# Fitting a minibinder to a Paenibacillus DUF4279 protein

How do you cover a surface where greasy and aromatic side chains sit among acids, and also satisfy the backbone of a strand? That was the problem posed by this site on a DUF4279 domain-containing protein from Paenibacillus. Every structure and binding outcome here was computed, not measured.

The target: MEKTSIIARFKIYADDFSIDDVSNVLQKDPSDFTIKGQQGKFTVAKETSWNIYTPMSESLDVNQQLGELLSILRPKKVQLLELKDKYQLNYLFSIIIKIKNNQTPAIYFEHDIIEFAHDIKAEFDIDLYVS

The starting 66-residue minibinder: MSENEKLADEVRRLISEANSQFASGKIDRERYKELMSAIFRYALEKSGGAFKILRGIPNVDVSRLN

The predicted pose of the binder on its target:
């Protein structure tokens, strides 16, 4: 891909929890998941995780991808809080950016995503690659 | 502490402060975008083009906005 690309991910993780229970409660299948201690494609998984990703996009605004995640997650806020309490889950938004031709996207957080992340006690990751 | 760990810590603090200023209304959206752009440009320059922060940017309490 000749242009800068962005993927956003929402990750639910902890040492141990039921992937199926999370999927059922959220009424959403994960894009992928890991089970702590099981062999993954490259390494042994260091945590159990349930993940959804946006499709890769050549957008230059990360909030388009974060907005897609927010549209999925906001109606499920009560369920996310219940699951967090049940399993002591950690929530994480990740932004993964492959920068091409020095075209750095606008990386910032709108009030919507800041408010939602605060409400569910989520953290943020940022992963930038220049190639 | 390695150079990369020191850089990541510095960038985390800069982002946390920028988020706090935006959430509290001390800076507007356009100023916030400019500040965040400058922070990430700085991070990429200092890291040589491969910068990563894992689980280190705390969310910000917006309940105190207006």
């Amino acid at each position: 891909m000749e242009k800068t690309s962005i993927i956003a991910r929402f990750k639910i993780y902890a040492d141990d929890f039921s992937i199926d229970d999370v999927s059922n409660v959220l009424q959403k299948d994960p894009s992928d998941f890991t089970i702590k201690g099981q062999q993954g494609k490259f390494t042994v998984a260091k945590e159990t995780s349930w993940n959804i990703y946006t499709p890769m996009s050549e957008s230059l605004d990360v909030n388009q991808q974060l907005g897609e995640l927010l549209s999925i997650l906001r109606p499920k806020k009560v369920q996310l809080l219940e699951l967090k309490d049940k399993y002591q889950l950690n929530y994480l938004f990740s932004i993964i950016i492959k920068i091409k031709n020095n075209q750095t996207p606008a990386i910032y957080f709108e009030h919507d995503i800041i408010e939602f992340a605060h409400d569910i006690k989520a953290e943020f990751d940022i992963d930038l690659y220049v190639s | 502490m390695s150079e990369n760990e020191k850089l990541a810590d510095e960038v985390r603090r800069l982002i946390s402060e920028a988020n706090s200023q935006f959430a509290s209304g001390k800076i507007d959206r356009e100023r916030y975008k400019e500040l965040m752009s400058a922070i990430f440009r700085y991070a990429l320059e200092k890291s040589g083009g491969a910068f990563k922060i894992l689980r280190g940017i705390p969310n910000v309490d917006v309940s105190r906005l207006n």

The binder began with two helices against the target and a strand paired with the target's Phe124 to Val130 stretch. Each mutant was made from the best design so far, the template, and compared with it.

## 1. A50K+L54A

The binder's loop residue Ala50 grazed target Leu128, and its strand residue Leu54 grazed target Asp125. Predicted binding held steady, and the template stayed. Both replacements made equally faint contacts, suggesting that neither side chain contributed much.

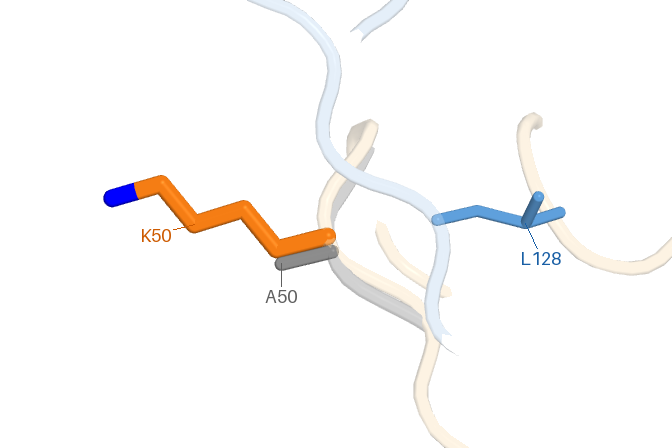
A50K beside target Leu128, with the old side chain gray, the new one orange and target residues blue, as in all close-ups. These views use one predicted model apiece and draw its polar contacts as dashes; the discussion ignores those that don't recur across predictions.

## 2. I57M+D61H

Binder Ile57, in the strand, paired with target Phe124 and packed against it and Ile126; loop residue Asp61 touched target His118. The mutant showed a predicted loss in affinity and had no reliable placement. Flexible methionine may have fitted worse than branched isoleucine, though either substitution could have been responsible.

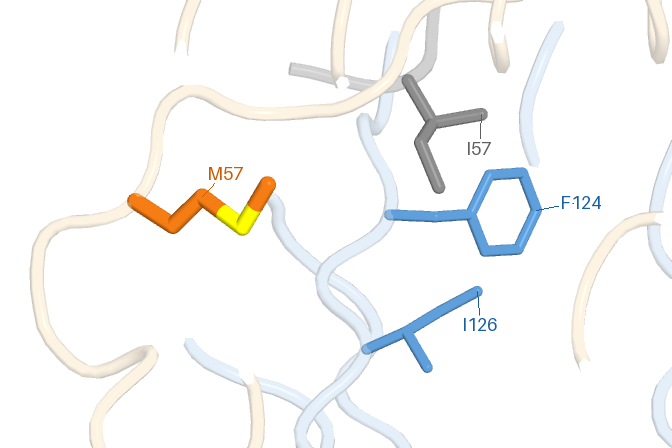
I57M overlaid on the template's pose, with target Phe124 and Ile126.

## 3. Y32Q+I53M

On the binder's second helix, Tyr32 lay against target Tyr108 and Phe109, hydrogen-bonding to the latter's backbone. Strand residue Ile53 paired with target Ile126. The complex was predicted to form far less readily, and its geometry was uncertain. Lost helix contacts or a weakened strand were both plausible causes.

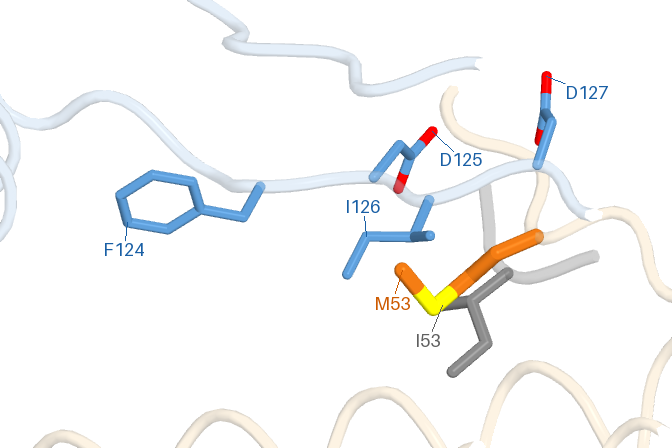
I53M beside target Phe124, Asp125, Ile126 and Asp127.

## 4. L54F+R55N

Binder Leu54 only brushed target Asp125. Its strand neighbor Arg55 bonded to that residue through the backbone, touched target Tyr13 and Leu92, and formed a salt bridge with target Glu47, despite the like-charged Lys11 nearby. The predicted result was a loss of binding, with no dependable pose. Short, neutral asparagine could not replace that salt bridge, although the added phenylalanine may also have interfered.

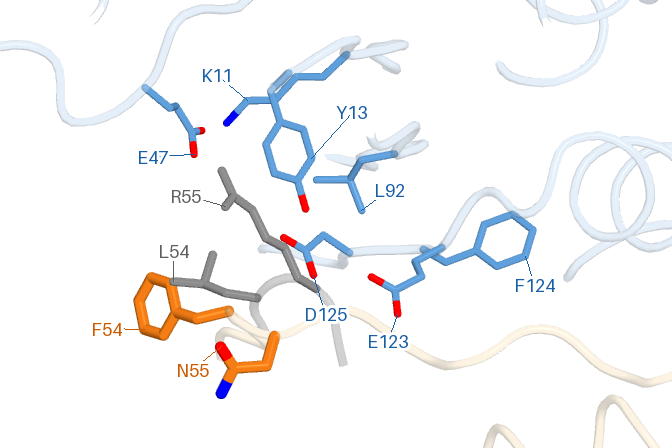
L54F+R55N among target residues including Lys11, Tyr13, Glu47, Leu92 and Asp125.

## 5. R29D+L44E

On the binder's second helix, Arg29 formed a salt bridge with target Glu110, and Leu44 nestled against target Ile99 and Leu128. The pair was predicted to be strongly affinity-reducing, leaving no credible arrangement. Either substitution could explain this: one would face an acid with an acid, and the other would push charge into a greasy patch.

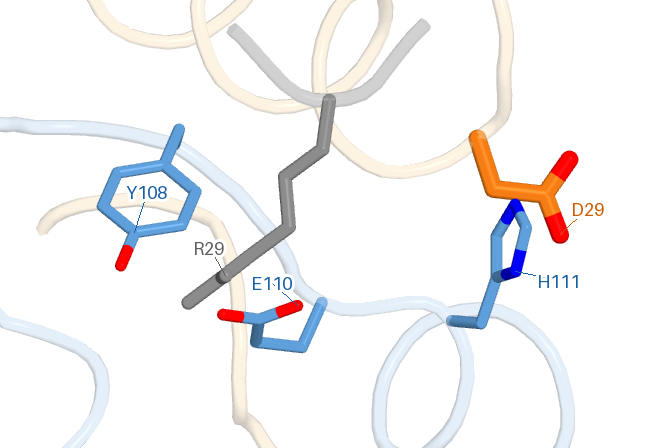
R29D overlaid on the template's pose, with target Tyr108, Glu110 and His111.

## 6. A23L+K52F

Ala23, on the binder's first helix, hardly reached target His111, while strand residue Lys52 formed a salt bridge with target Asp127. Predicted affinity climbed, and this mutant became the template.

Leu23 now packed against target His111 and Ile114. Phe52 lay against target Leu128 and took up the backbone pairing first made by binder Phe51, suggesting that the strand had shifted register. Added hydrophobic contact probably outweighed the lost salt bridge, but the credit belonged to the pair.

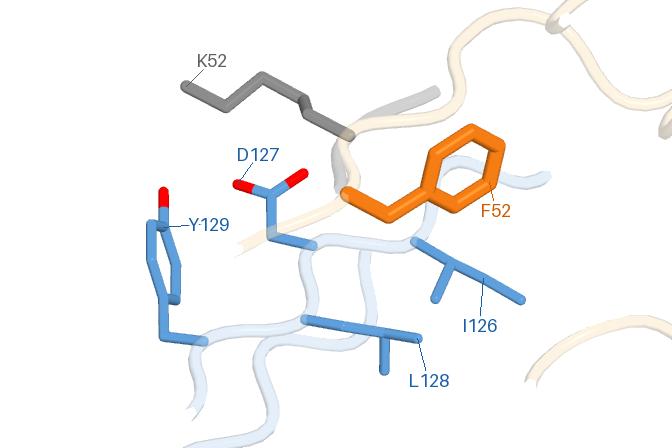
K52F beside target Ile126, Asp127, Leu128 and Tyr129.

## 7. L23V+F52D

Binder Leu23 rested on target His111 and Ile114, and Phe52 on target Leu128. Predicted binding deteriorated sharply, and the mutant found no settled position. Valine had less reach, while aspartate would put charge beside a leucine and near target Asp127; either could have hurt.

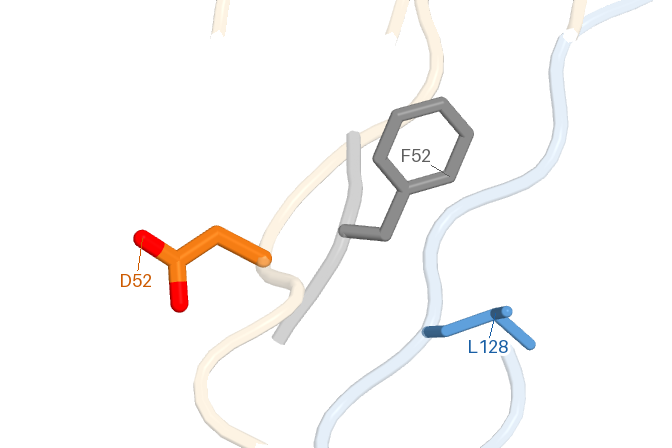
F52D beside target Leu128.

## 8. S63Y

Ser63, in the binder's tail, had no lasting target contact. The substitution brought a computed loss in affinity. Tyr63 reached target Ile114, while binder Val62 lost target His118, but that exchange did not clearly explain the decline.

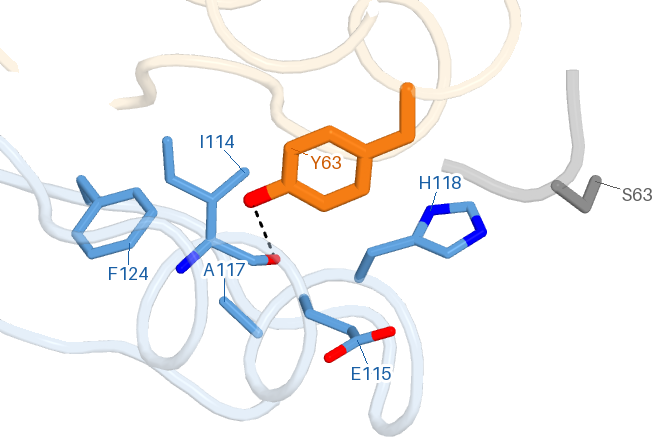
S63Y with the template overlaid on the mutant's pose, near target Ile114, Glu115 and His118.

## 9. G56I

Binder Gly56, in the strand, used its backbone to hydrogen-bond with target Phe124 and Asp125. The complex was expected to form much less readily, and no trustworthy pose emerged. A side chain branching right beside the backbone may have crowded this pairing.

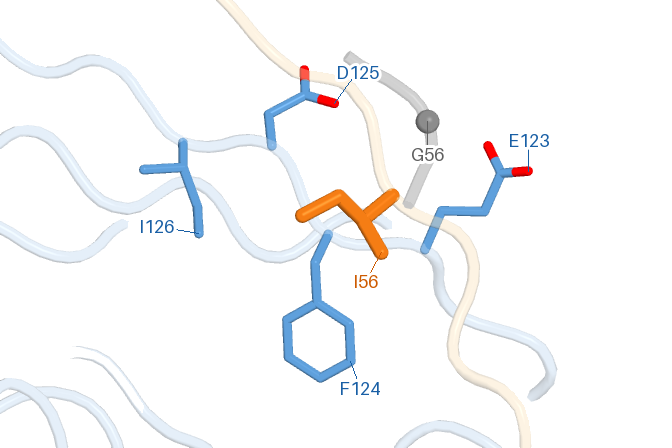
G56I overlaid on the template's pose, with target Glu123, Phe124, Asp125 and Ile126.

## 10. Y32T+L44Q

Binder Tyr32 touched target Tyr108 and bonded to the Phe109 backbone; Leu44 covered target Leu128 and Val130. The predicted result was a large loss of binding, with the placement unresolved. Threonine may have been too short for that bond, or glutamine too polar for the hydrophobic patch.

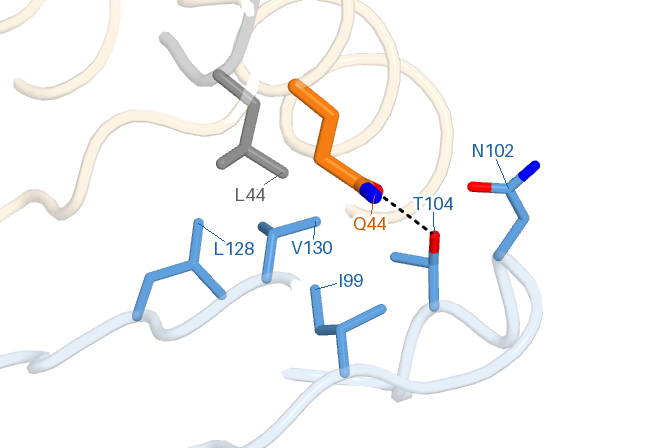
L44Q among target residues including Ile99, Leu128 and Val130.

## 11. F51T

Phe51, at the start of the binder's strand, leaned on target Tyr129. The substitution was predicted to be affinity-enhancing and was carried forward.

Thr51 kept that contact and hydrogen-bonded to the backbone of target Val130, while binder Ala50 lost its own bond there. Binder Phe22 also gained target Ile114, and Leu23 gained target Glu115 and His118. A small, strand-favoring residue may have let the whole binder seat better.

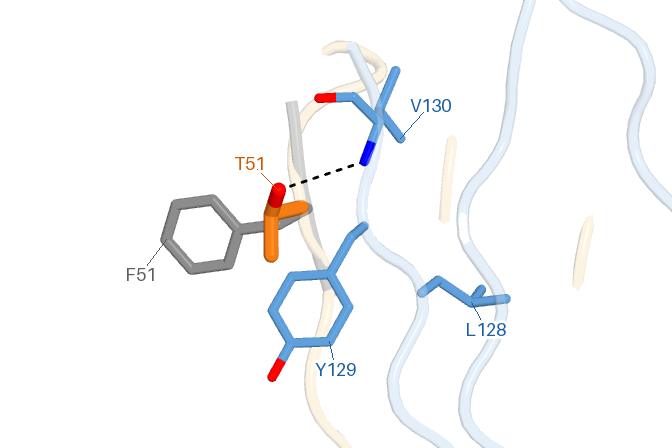
F51T beside target Leu128, Tyr129 and Val130.

## 12. Y32M+K33N

Binder Tyr32 and Lys33 both lay against target Tyr108, with Tyr32 also touching Phe109 and bonding to its backbone. Predicted affinity fell steeply, and the pose became unreliable. Methionine could not donate that hydrogen bond, and asparagine offered less packing surface than lysine; their effects could not be separated.

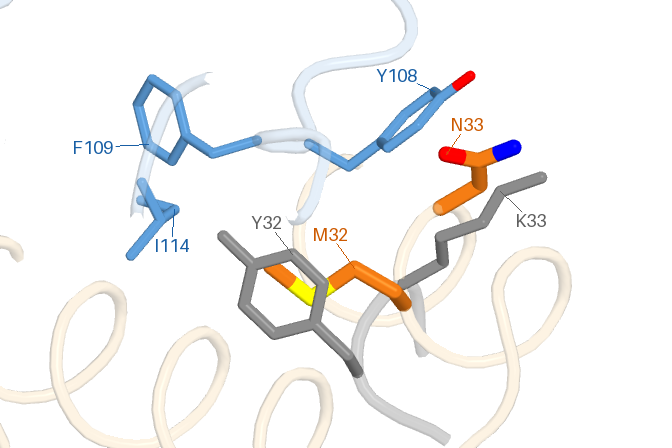
Y32M+K33N beside target Tyr108, Phe109 and Ile114.

## 13. A50S+N59A

In the loops flanking the binder's strand, Ala50 skimmed target Val130 and Asn59 touched target Lys121. Predicted binding improved, making this the new template.

Ser50 paired backbone to backbone with target Val130, while Thr51 gave up its bond there. Ala59 tucked against target Ala117 and His118. Both ends of the strand may have settled more snugly, though neither substitution was tested alone.

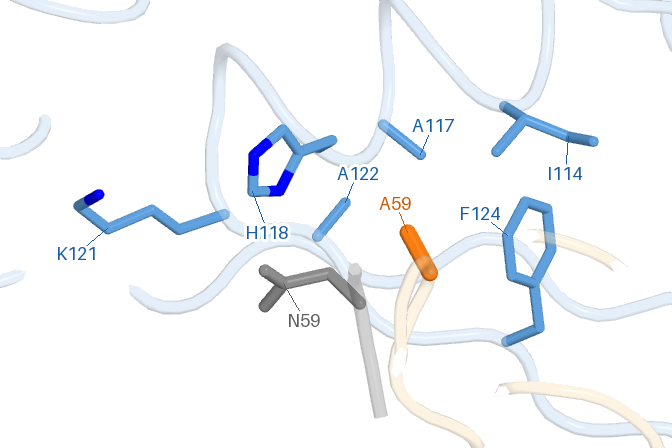
N59A among target residues including Ala117, His118 and Lys121.

## 14. I57L+V62F

Binder Ile57 packed against target Phe124 and Ile126, whereas tail residue Val62 had no persistent partner. This mutant showed a predicted loss in affinity. Leu57 kept the backbone pairing but traded target Ile126 for Phe109, and Phe62 scarcely reached target His118. As with methionine, isoleucine's shape may have been missed, but again a second substitution clouded the comparison.

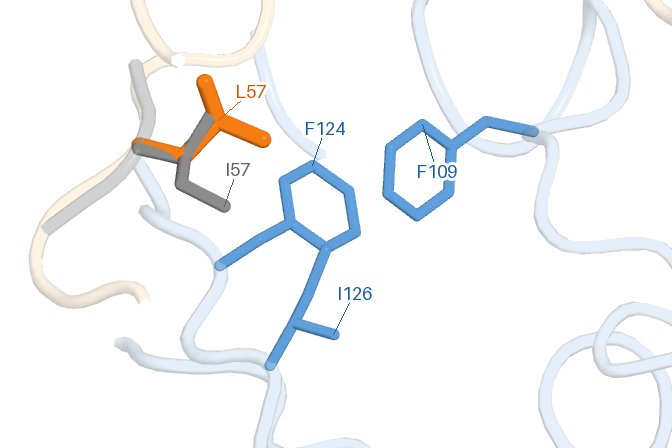
I57L beside target Phe109, Phe124 and Ile126.

## 15. S50K+S63Y

Binder Ser50 paired with target Val130, and Ser63 had no regular contact. The complex was predicted to form about as readily, so the template stayed. Lys50 preserved the pairing, which needed only backbone atoms. Tyr63 stayed clear of the target this time, so its earlier cost may have depended on context.

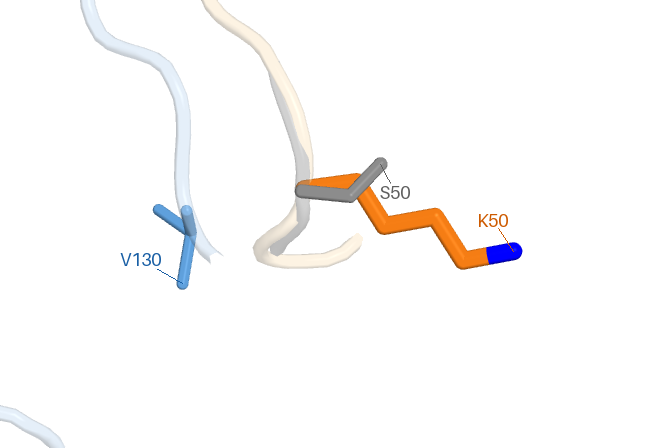
S50K beside target Val130.

## 16. R29K

Binder Arg29 hydrogen-bonded to target Tyr108 and formed a salt bridge with target Glu110. The predicted result was essentially no change in binding, and arginine was retained. Lys29 kept the salt bridge and packed against Tyr108, suggesting that positive charge mattered more than which base supplied it.

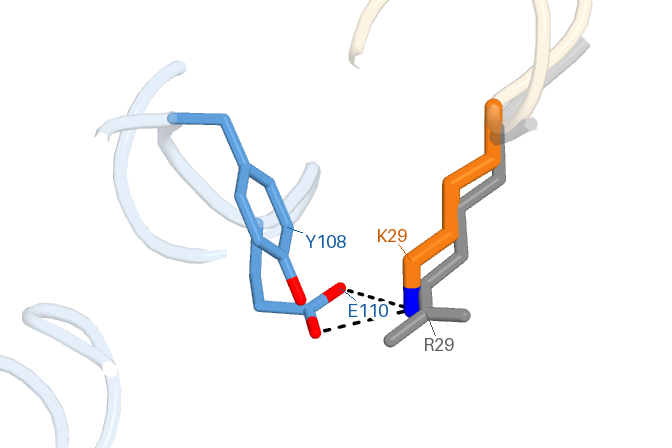
R29K beside target Tyr108 and Glu110.

## 17. G56Y

Binder Gly56 made backbone hydrogen bonds with target Phe124 and Asp125. The substitution was predicted to be affinity-neutral and was not kept. Tyr56 preserved both bonds and reached target Leu92. Isoleucine's trouble was therefore perhaps its branching rather than its size, although the templates differed.

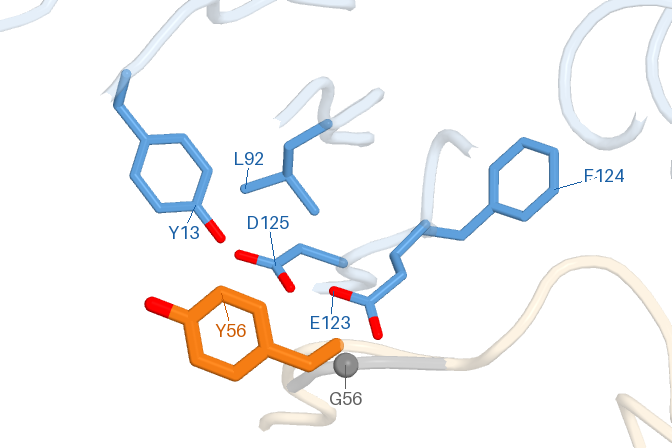
G56Y among target residues including Leu92, Phe124 and Asp125.

## 18. Y32K

Binder Tyr32 packed against target Tyr108 and Phe109 and bonded to the Phe109 backbone. Predicted affinity was preserved, and the template stayed. Lys32 kept the bond and the Tyr108 contact, while binder Ile15 picked up Phe109. A long hydrogen-bond donor apparently sufficed without a ring. Glutamine, threonine and methionine had each come with another substitution, so their individual effects remained unknown.

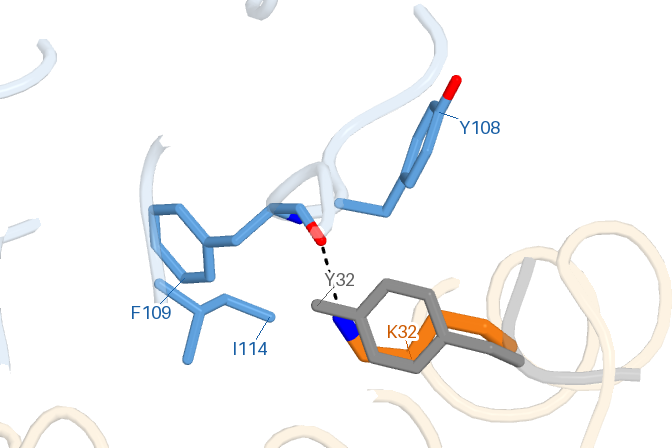
Y32K beside target Tyr108, Phe109 and Ile114.

## What this target wanted

The best design came from mutant 13 and carried A23L+A50S+F51T+K52F+N59A. It had a confidently modelled interface and far better predicted binding than the start.

Its sequence: MSENEKLADEVRRLISEANSQFLSGKIDRERYKELMSAIFRYALEKSGGSTFILRGIPAVDVSRLN

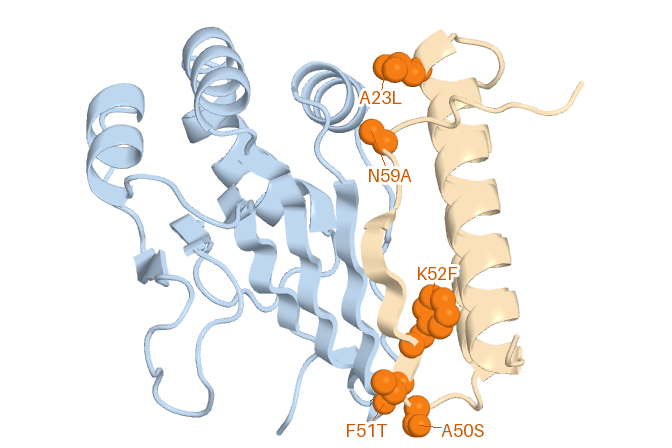
The final complex, with the target pale blue, the binder pale orange and side chains differing from the start as orange spheres.

The predictions favored a binder strand paired along target Phe124 to Val130, through the backbones of binder residues 50, 52, 54, 56 and 57. Around it they favored hydrophobic side chains: binder Phe40, Leu44 and Phe52 on target Leu128, Ile57 on target Phe124 and Ile126, and Phe22 and Leu23 on target His111 and Ile114. Binder Phe22 and Phe40 were never varied, so their importance rested on contacts alone.

Small residues, Thr51 and Ala59, suited the ends of the binder's strand. On its second helix, the predictions favored a base at 29 facing target Glu110, a long donor at 32 reaching the target's Phe109 backbone, and Lys33 and Met36 against target Tyr108.

They argued against isoleucine at binder position 56 and gave no reward for aromatics in the tail. More tentatively, since these substitutions came in pairs, they disfavored acids at 29 or 52, polar residues at 44, and replacing Arg55 or Ile57.